Designing a minibinder for a MOSC domain

How can a small protein grip a surface that mixes positively charged arginines with nonpolar patches and exposed backbone? Charged groups give up water reluctantly, while nonpolar groups need a close fit. A site on a MOSC domain-containing protein from Planctomycetota poses this problem. All structures and binding outcomes here are computed, and none is measured.

Target: MLLDTPENLRRTQETPGMYDTLPQQIRIGRVVGIAVRTGPGAPMKELDEVLAATDGGLEGDNPSSPRRGVTLISQPQWTKANEELGSDLPWHTRRANVLVDASSLGDLIGATIALGDVLVRVEGETRPCAVMDAAHAGLLNALKPDCRGGVHGHILAGGRIRIGTEVRRVE

Starting binder, 83 residues: MTEQEAEVLRRFFKLVDAARRNEEALDFMREIFQAMGLSISRDEARELVESVDENGTAKDDLEFLIVRNVDKVEAILERFERR

Co-folded model of the target and the binder:
């Protein structure tokens, strides 16, 4: 007696409980700034939204490779660097793409994060170099602790990023 | 970006590549930094050379700084290239 069709059996087996864990992802913060490099050496351009390309970069940005398709820094850490220096440098002095209100980003290295529907594998720290001191004396050393220089990653799944987009750790 | 800026960037990164194996090229790189107001040691210059790649944030920071100083950078590059 054939009470179930193969189609019905396959449908019950196609949805394991793995998708039930997605709503349990850890919220990190929100996107509070977006900027792109409009060309080599060009000033940063701040945006309200941007399109991210799978395995690429941000639309209008001057990306160099998929491994560094997007760069992110923490707003609280940038604020702390300014406080330590007695300066008021805008966040895009770092020439990063995305400002997040999360308290730190260094623990995300090796993880996958979501910026709304956009997925990013965080590949490593965006280490500051001596050139930062040209913007302000002492900026290099102010950015070295706690990955304050930011992190970068590979865009695994593209989409649109907006100011206010929620940032979550997926894995 | 102007034609001059693009050409000076290309020539600068050719100097950076030479500095990987050539101490005199490294010293010209340090002279360029000094002309831009940034005094760096040989060890700091070597670290910077090693951190530069086509995909690195260090390259972008250098491009921004060089473009703002093209005439000074060009003059030093011309001296290096005449050797």
């Amino acid at each position: 007696m054939l009470l179930d069709t193969p189609e019905n059996l396959r449908r019950t087996q196609e949805t394991p409980g793995m998708y039930d864990t997605l709503p349990q992802q850890i919220r990190i913060g929100r996107v509070v700034g977006i900027a792109v490099r409009t060309g080599p050496g060009a000033p940063m351009k701040e945006l309200d939204e941007v399109l991210a390309a799978t395995d690429g970069g941000l639309e209008g940005d001057n990306p160099s490779s998929p491994r560094r398709g997007v760069t992110l820094i923490s707003q609280p850490q940038w604020t702390k660097a300014n406080e330590e220096l007695g300066s008021d440098l805008p966040w895009h002095t770092r020439r990063a793409n995305v400002l997040v209100d999360a308290s730190s980003l260094g623990d995300l290295i090796g993880a996958t994060i979501a910026l709304g529907d956009v997925l990013v594998r965080v590949e490593g720290e965006t280490r500051p170099c001596a050139v930062m001191d040209a913007a302000h004396a002492g900026l290099l050393n102010a950015l070295k602790p706690d990955c304050r220089g930011g992190v970068h990653g590979h865009i695994l799944a593209g989409g649109r990023i907006r100011i206010g987009t929620e940032v979550r750790r997926v894995e | 970006m102007t034609e001059q800026e693009a050409e000076v960037l290309r020539r600068f990164f050719k100097l950076v590549d030479a500095a990987r194996r050539n101490e005199e090229a490294l010293d010209f790189m340090r002279e360029i930094f000094q002309a831009m107001g940034l005094s760096i040691s040989r060890d700091e210059a070597r670290e910077l050379v090693e951190s530069v790649d086509e995909n690195g944030t260090a390259k972008d920071d250098l491009e921004f700084l060089i473009v703002r100083n093209v005439d000074k950078v060009e003059a030093i590059l011309e001296r290096f290239e005449r050797r």

Swaps always refer to the binder. Each mutant is made from and compared with the parent, the best design so far.

Would D61R with E63I disrupt binding to the target? Prediction: Yes, severely. In the parent's helix 4, D61 forms a salt bridge with target R94 and touches V131 and M132, while E63 rests on target P40. The mutant cannot be placed reliably, so its contacts are unknown. Putting an arginine near R94 may cause repulsion, but the two swaps cannot be judged separately.

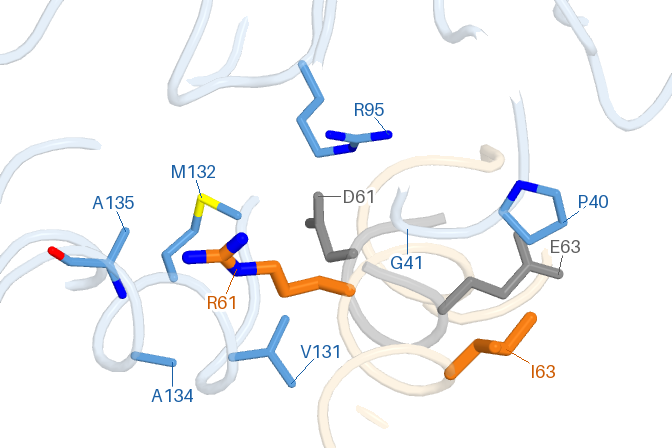
D61R and E63I near target P40, R95, V131 and M132, with old side chains gray, new ones orange and target residues blue. Only one of the repeated predictions is pictured each time, with dashes for its possible hydrogen bonds; the description keeps to bonds found in a majority of the models.

Does binding get worse or better with F64M? Prediction: Worse, most likely. Binder F64, in helix 4, lies against target G41, A42 and R95, whereas methionine reaches only G41. A broad aromatic ring probably covers this loop surface better than a thin, flexible chain.

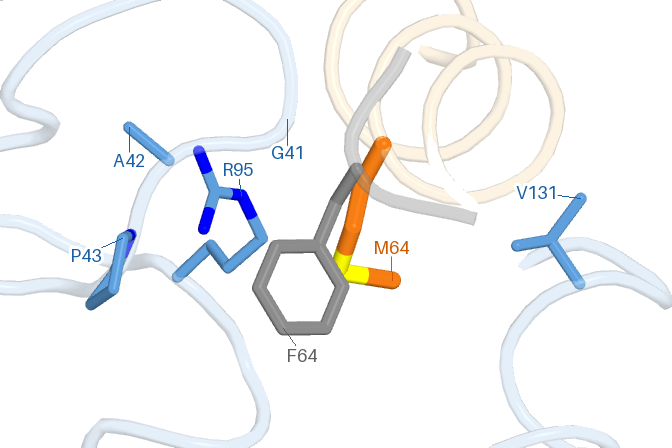
F64M near target G41, A42, P43 and R95.

Is E63M likely to gain or lose affinity? Prediction: Likely neither; affinity probably holds. Glutamate and methionine both pack against target P40, suggesting that this contact does not depend on charge. The parent keeps E63.

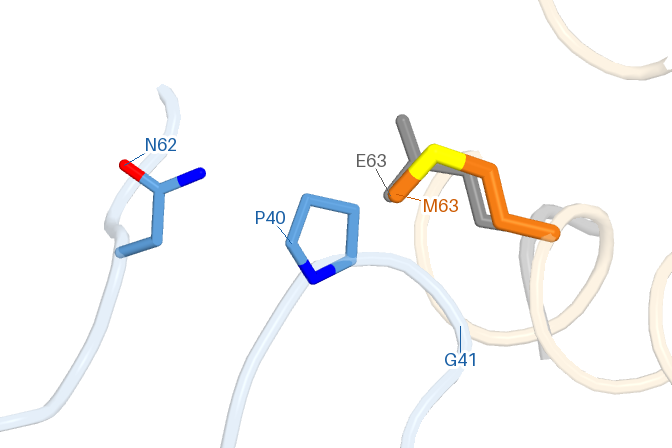
E63M near target P40, G41 and N62.

Claim: L62E makes a better binder than the parent. Agree or disagree? Prediction: Disagree; it binds far worse. Binder L62, in helix 4, meets target V131 in a nonpolar contact, and with glutamate no dependable complex emerges. Burying a charge against valine would be costly, which may explain the result.

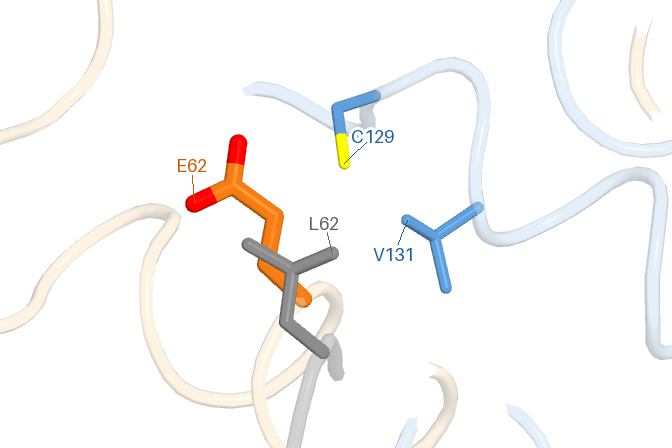
L62E near target C129 and V131.

Is D61N predicted to bind more strongly? Prediction: Yes, it appears to. Asparagine keeps the packing on target V131 and M132 but gives up the salt bridge to R94, and binder F64 loses touch with target G41. Fewer contacts do not obviously explain a gain. Perhaps a neutral amide is easier to bury beside these nonpolar residues than a carboxylate. D61N is carried forward.

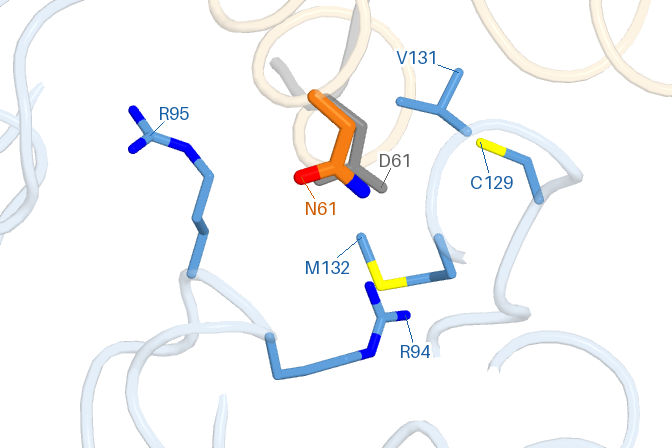
D61N near target R94, R95, V131 and M132.

How would S51Q with F64Y change the interaction? Prediction: It would strengthen it. Binder S51, in helix 3, has no lasting target contact, but the longer glutamine hydrogen-bonds to the backbone of target P128 and packs on C129. Tyrosine keeps the ring contacts with target A42 and R95. Glutamine's reach is a plausible cause, though neither swap is tested alone. Both join the parent.

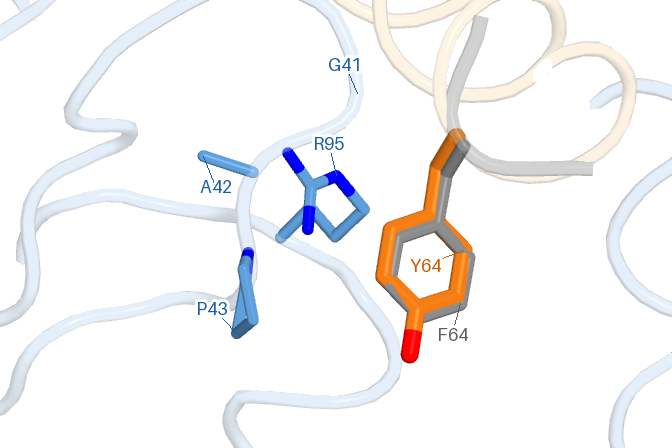
F64Y near target G41, A42, P43 and R95.

Would N55D disrupt binding? Prediction: No, it enhances binding. In the loop before helix 4, binder N55 simply rests against target R68. Aspartate adds a salt bridge and a backbone hydrogen bond to that arginine, and both touches and hydrogen-bonds to target H152. This well-partnered charge seems to outweigh losses elsewhere: binder D60's packing on target R37 and R95, and a hydrogen bond that binder N61 makes to target R94 in the parent. N55D is kept.

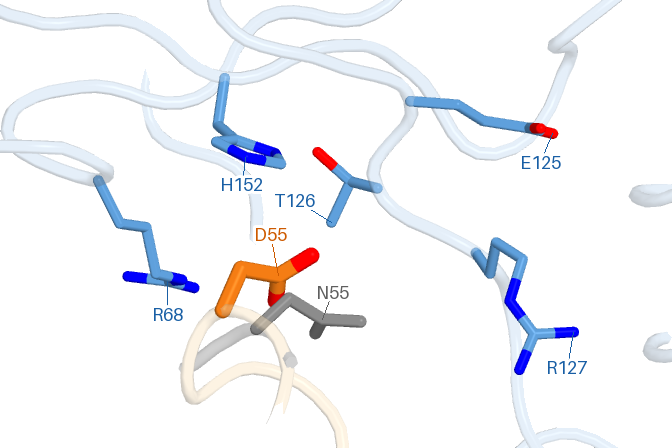
N55D near target R68, E125, R127 and H152.

Is binding worse or better with E44D and N61E together? Prediction: Worse, most likely. Binder position 44, in helix 3, makes no steady target contact with either residue. At 61, asparagine sits on target C129 and V131; glutamate trades C129 for M132 and restores the salt bridge to R94. Its length and charge may fit poorly, although E44D could also contribute.

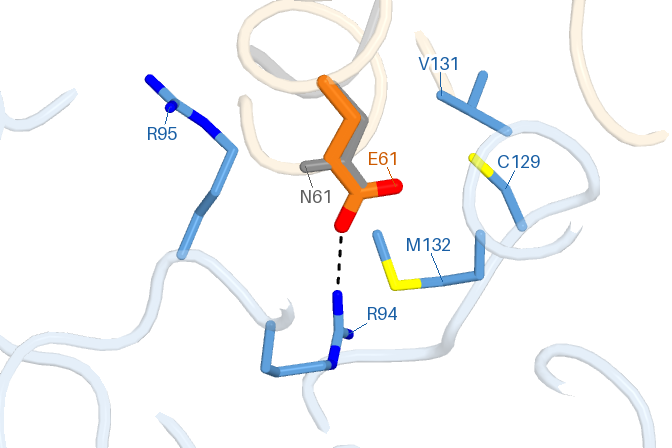
N61E near target R94, C129, V131 and M132.

Should L38A gain or lose affinity? Prediction: It is likely to lose a great deal. This binder loop position touches target D133 and A134 as either leucine or alanine. Elsewhere, some packing is gained, but binder M1 leaves target P40, and binder E47 and Q51 lose contacts with target R127. Leucine's bulk may help seat the whole binder.

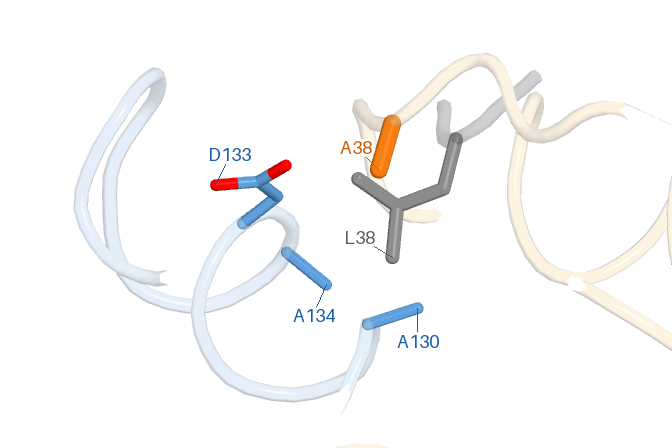
L38A near target A130, D133 and A134.

Claim: E23Q with N61E improves on the parent. Agree or disagree? Prediction: Disagree; it binds worse. Binder position 23, in helix 2, stays clear of the target. E61 again exchanges target C129 for M132 and pairs with R94, while binder D60 loses its salt bridge to target R37. Two weaker mutants now share N61E, which points to it as the likely cause without isolating it.

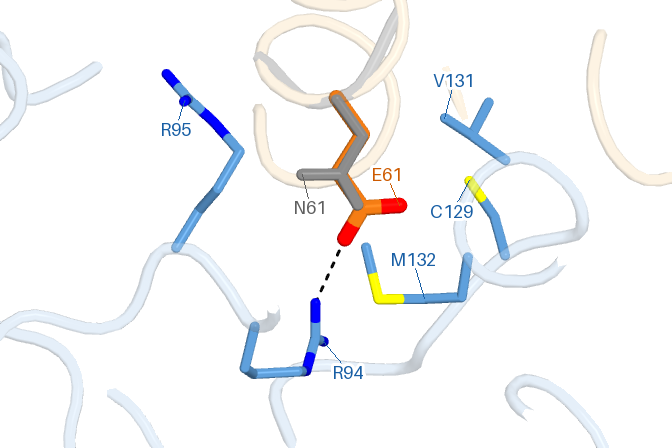
N61E, from the mutant with E23Q, near target R94, C129, V131 and M132.

Is L38A with F80Y predicted to bind more strongly? Prediction: No, it appears far weaker. Binder position 80, in helix 4, has no regular target contact before or after. A38 still touches target D133 and A134, but binder D55 loses hydrogen bonds to target R68 and H152, and binder Q51 shifts its backbone partner from target P128 to R127. L38A alone is already very costly, so F80Y need not be to blame.

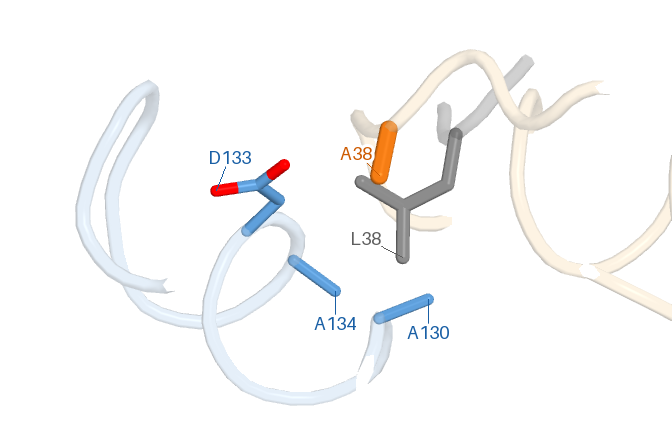
L38A, from the mutant with F80Y, near target A130, D133 and A134.

How would D60P change the interaction? Prediction: It would weaken it greatly. Binder D60 forms salt bridges with both target R37 and R95, and the proline mutant has no trustworthy placement. Proline removes the charge and may also distort helix 4, since it lacks a backbone NH; either effect could matter.

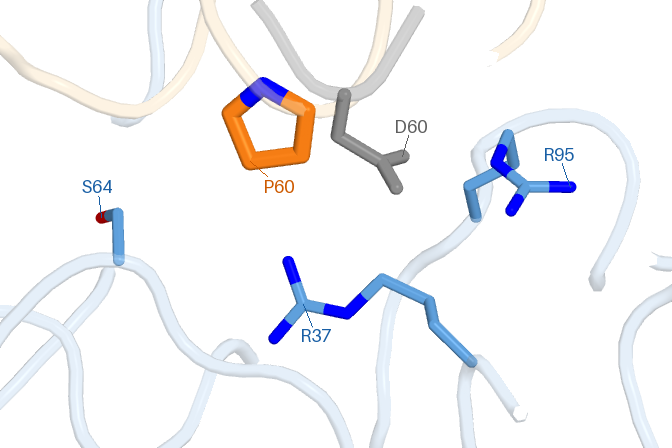
D60P near target R37, S64 and R95.

Would M1W disrupt binding? Prediction: Yes, badly. The binder's first residue packs on target P40. Tryptophan keeps that contact and adds a hydrogen bond to the P40 backbone, while binder V67 loses target G41. The bulky ring may push the partners out of register, but these contacts do not explain so large a drop.

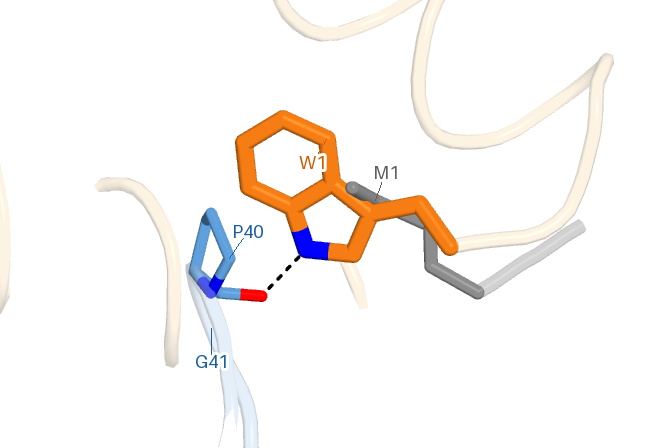
M1W near target P40 and G41.

Does E78D make binding worse or better? Prediction: Most likely neither. This helix 4 position lies away from the target, and shortening the side chain preserves its charge and creates no contact. The parent stays as it is.

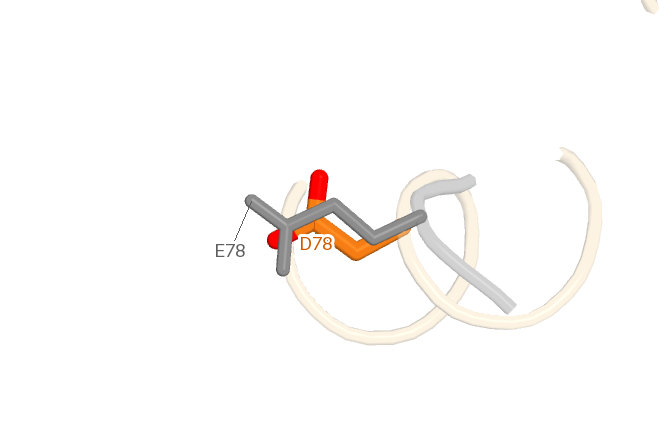
E78D, with no target residue close enough to be drawn.

Is E47Q likely to gain or lose affinity? Prediction: Likely to lose affinity. Binder E47, in helix 3, forms a salt bridge with target R127, which glutamine only grazes. Binder N61 also loses target C129, although binder Q51 and D60 gain contacts. The missing bridge is one candidate cause, but with several contacts shifting, the reason is uncertain.

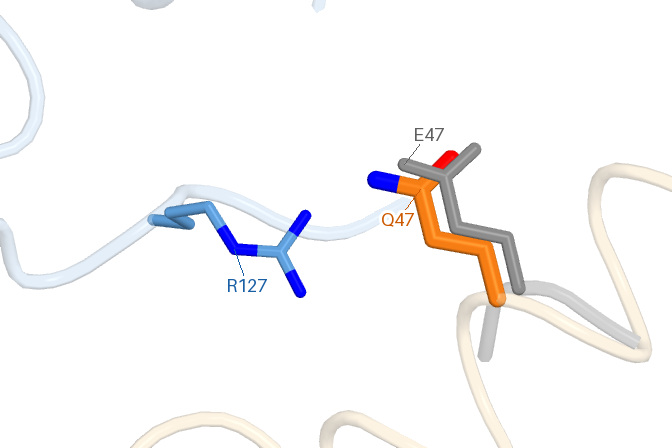
E47Q near target R127.

Claim: E47L binds better than the parent. Agree or disagree? Prediction: Disagree; it is about equal. Leucine also gives up the salt bridge to target R127 and makes no steady contact in its place. The bridge therefore seems dispensable, and its loss alone cannot account for the glutamine result. The parent retains E47.

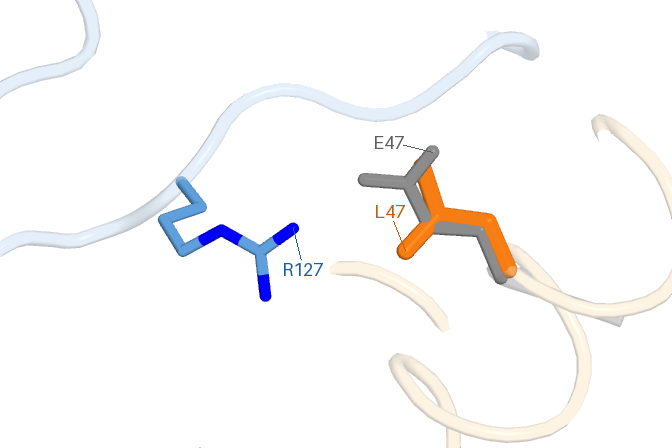
E47L near target R127.

Is N61K predicted to bind more strongly? Prediction: No, it appears much weaker. Where asparagine touches target C129 and V131, lysine lies along R94, R95, V131 and M132. It hydrogen-bonds to the R94 backbone but brings its positive charge close to that arginine's. Binder Q51 also loses target C129, and binder D55 loses hydrogen bonds to target R68 and H152. Repulsion and extra length probably unsettle the interface.

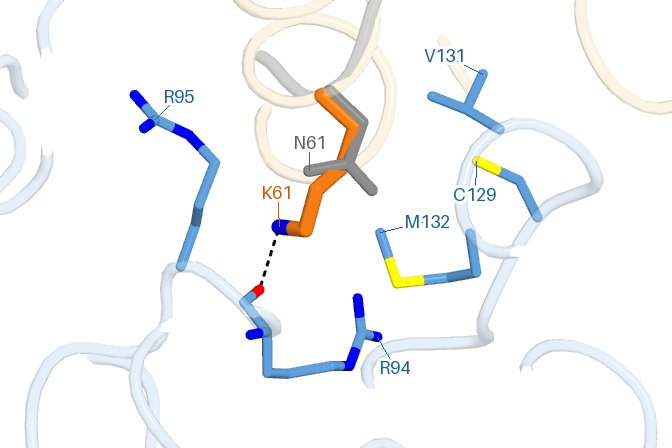
N61K near target R94, R95, V131 and M132.

How would L48D change the interaction? Prediction: It would weaken it sharply. Binder L48, in helix 3, packs on target C129, whereas aspartate merely brushes C129 and A130. Binder Q51 loses its hold on target P128 and C129, and binder D55 its backbone hydrogen bond to target R68. A short, charged side chain seems unable to supply leucine's nonpolar support.

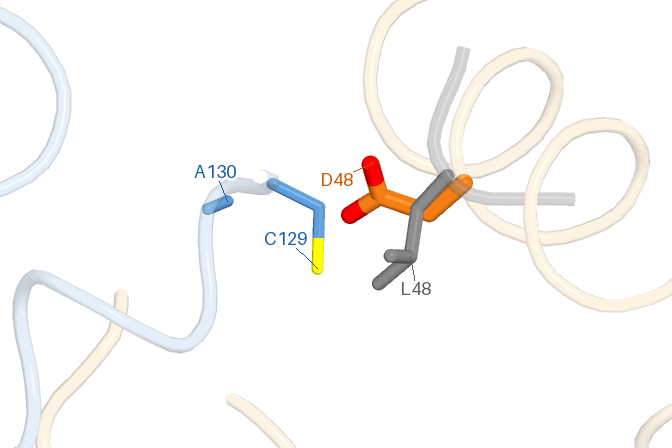
L48D near target C129 and A130.

The best design overall carries S51Q, N55D, D61N and F64Y. It is predicted to bind far better than the starting binder, with a confidently modelled interface.

Final binder: MTEQEAEVLRRFFKLVDAARRNEEALDFMREIFQAMGLSISRDEARELVEQVDEDGTAKDNLEYLIVRNVDKVEAILERFERR

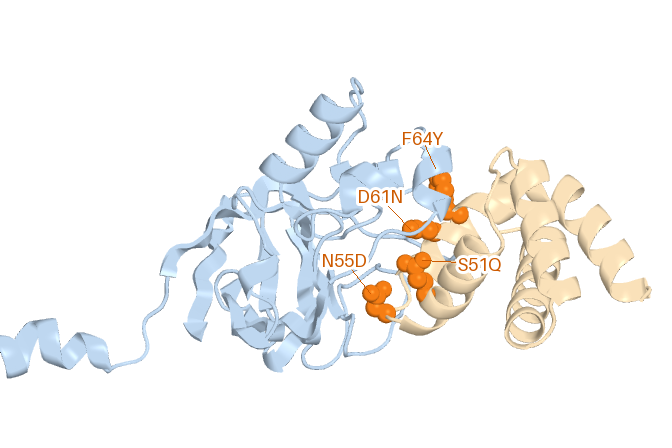
The final complex, with the target pale blue, the binder pale orange and side chains that differ from the start as orange spheres.

The predictions favor a nonpolar center: binder L48 on target C129, L62 on V131, and the full bulk of L38 beside D133 and A134. Binder F33 and L65 also cover target V131, though neither is varied. At binder position 61, short, neutral asparagine fares best, even against acids that pair with target R94. Position 64 appears to want an aromatic ring against target A42 and R95.

Around this center, the predictions favor binder D55 facing target R68 and H152, and keeping binder D60 between target R37 and R95. Binder Q51 reaches the target P128 backbone, though its benefit is seen only together with Y64. There is some freedom at binder 47, which accepts leucine but suffers with glutamine, at 63, which accepts methionine, and at 78, which accepts aspartate.

The swaps to avoid, by these predictions, are acids at binder 48 and 62, long or positive side chains at 61, alanine at 38, proline at 60, methionine at 64 and tryptophan at 1. On this target, an added salt bridge or hydrogen bond seems to pay only when the surrounding fit suits it.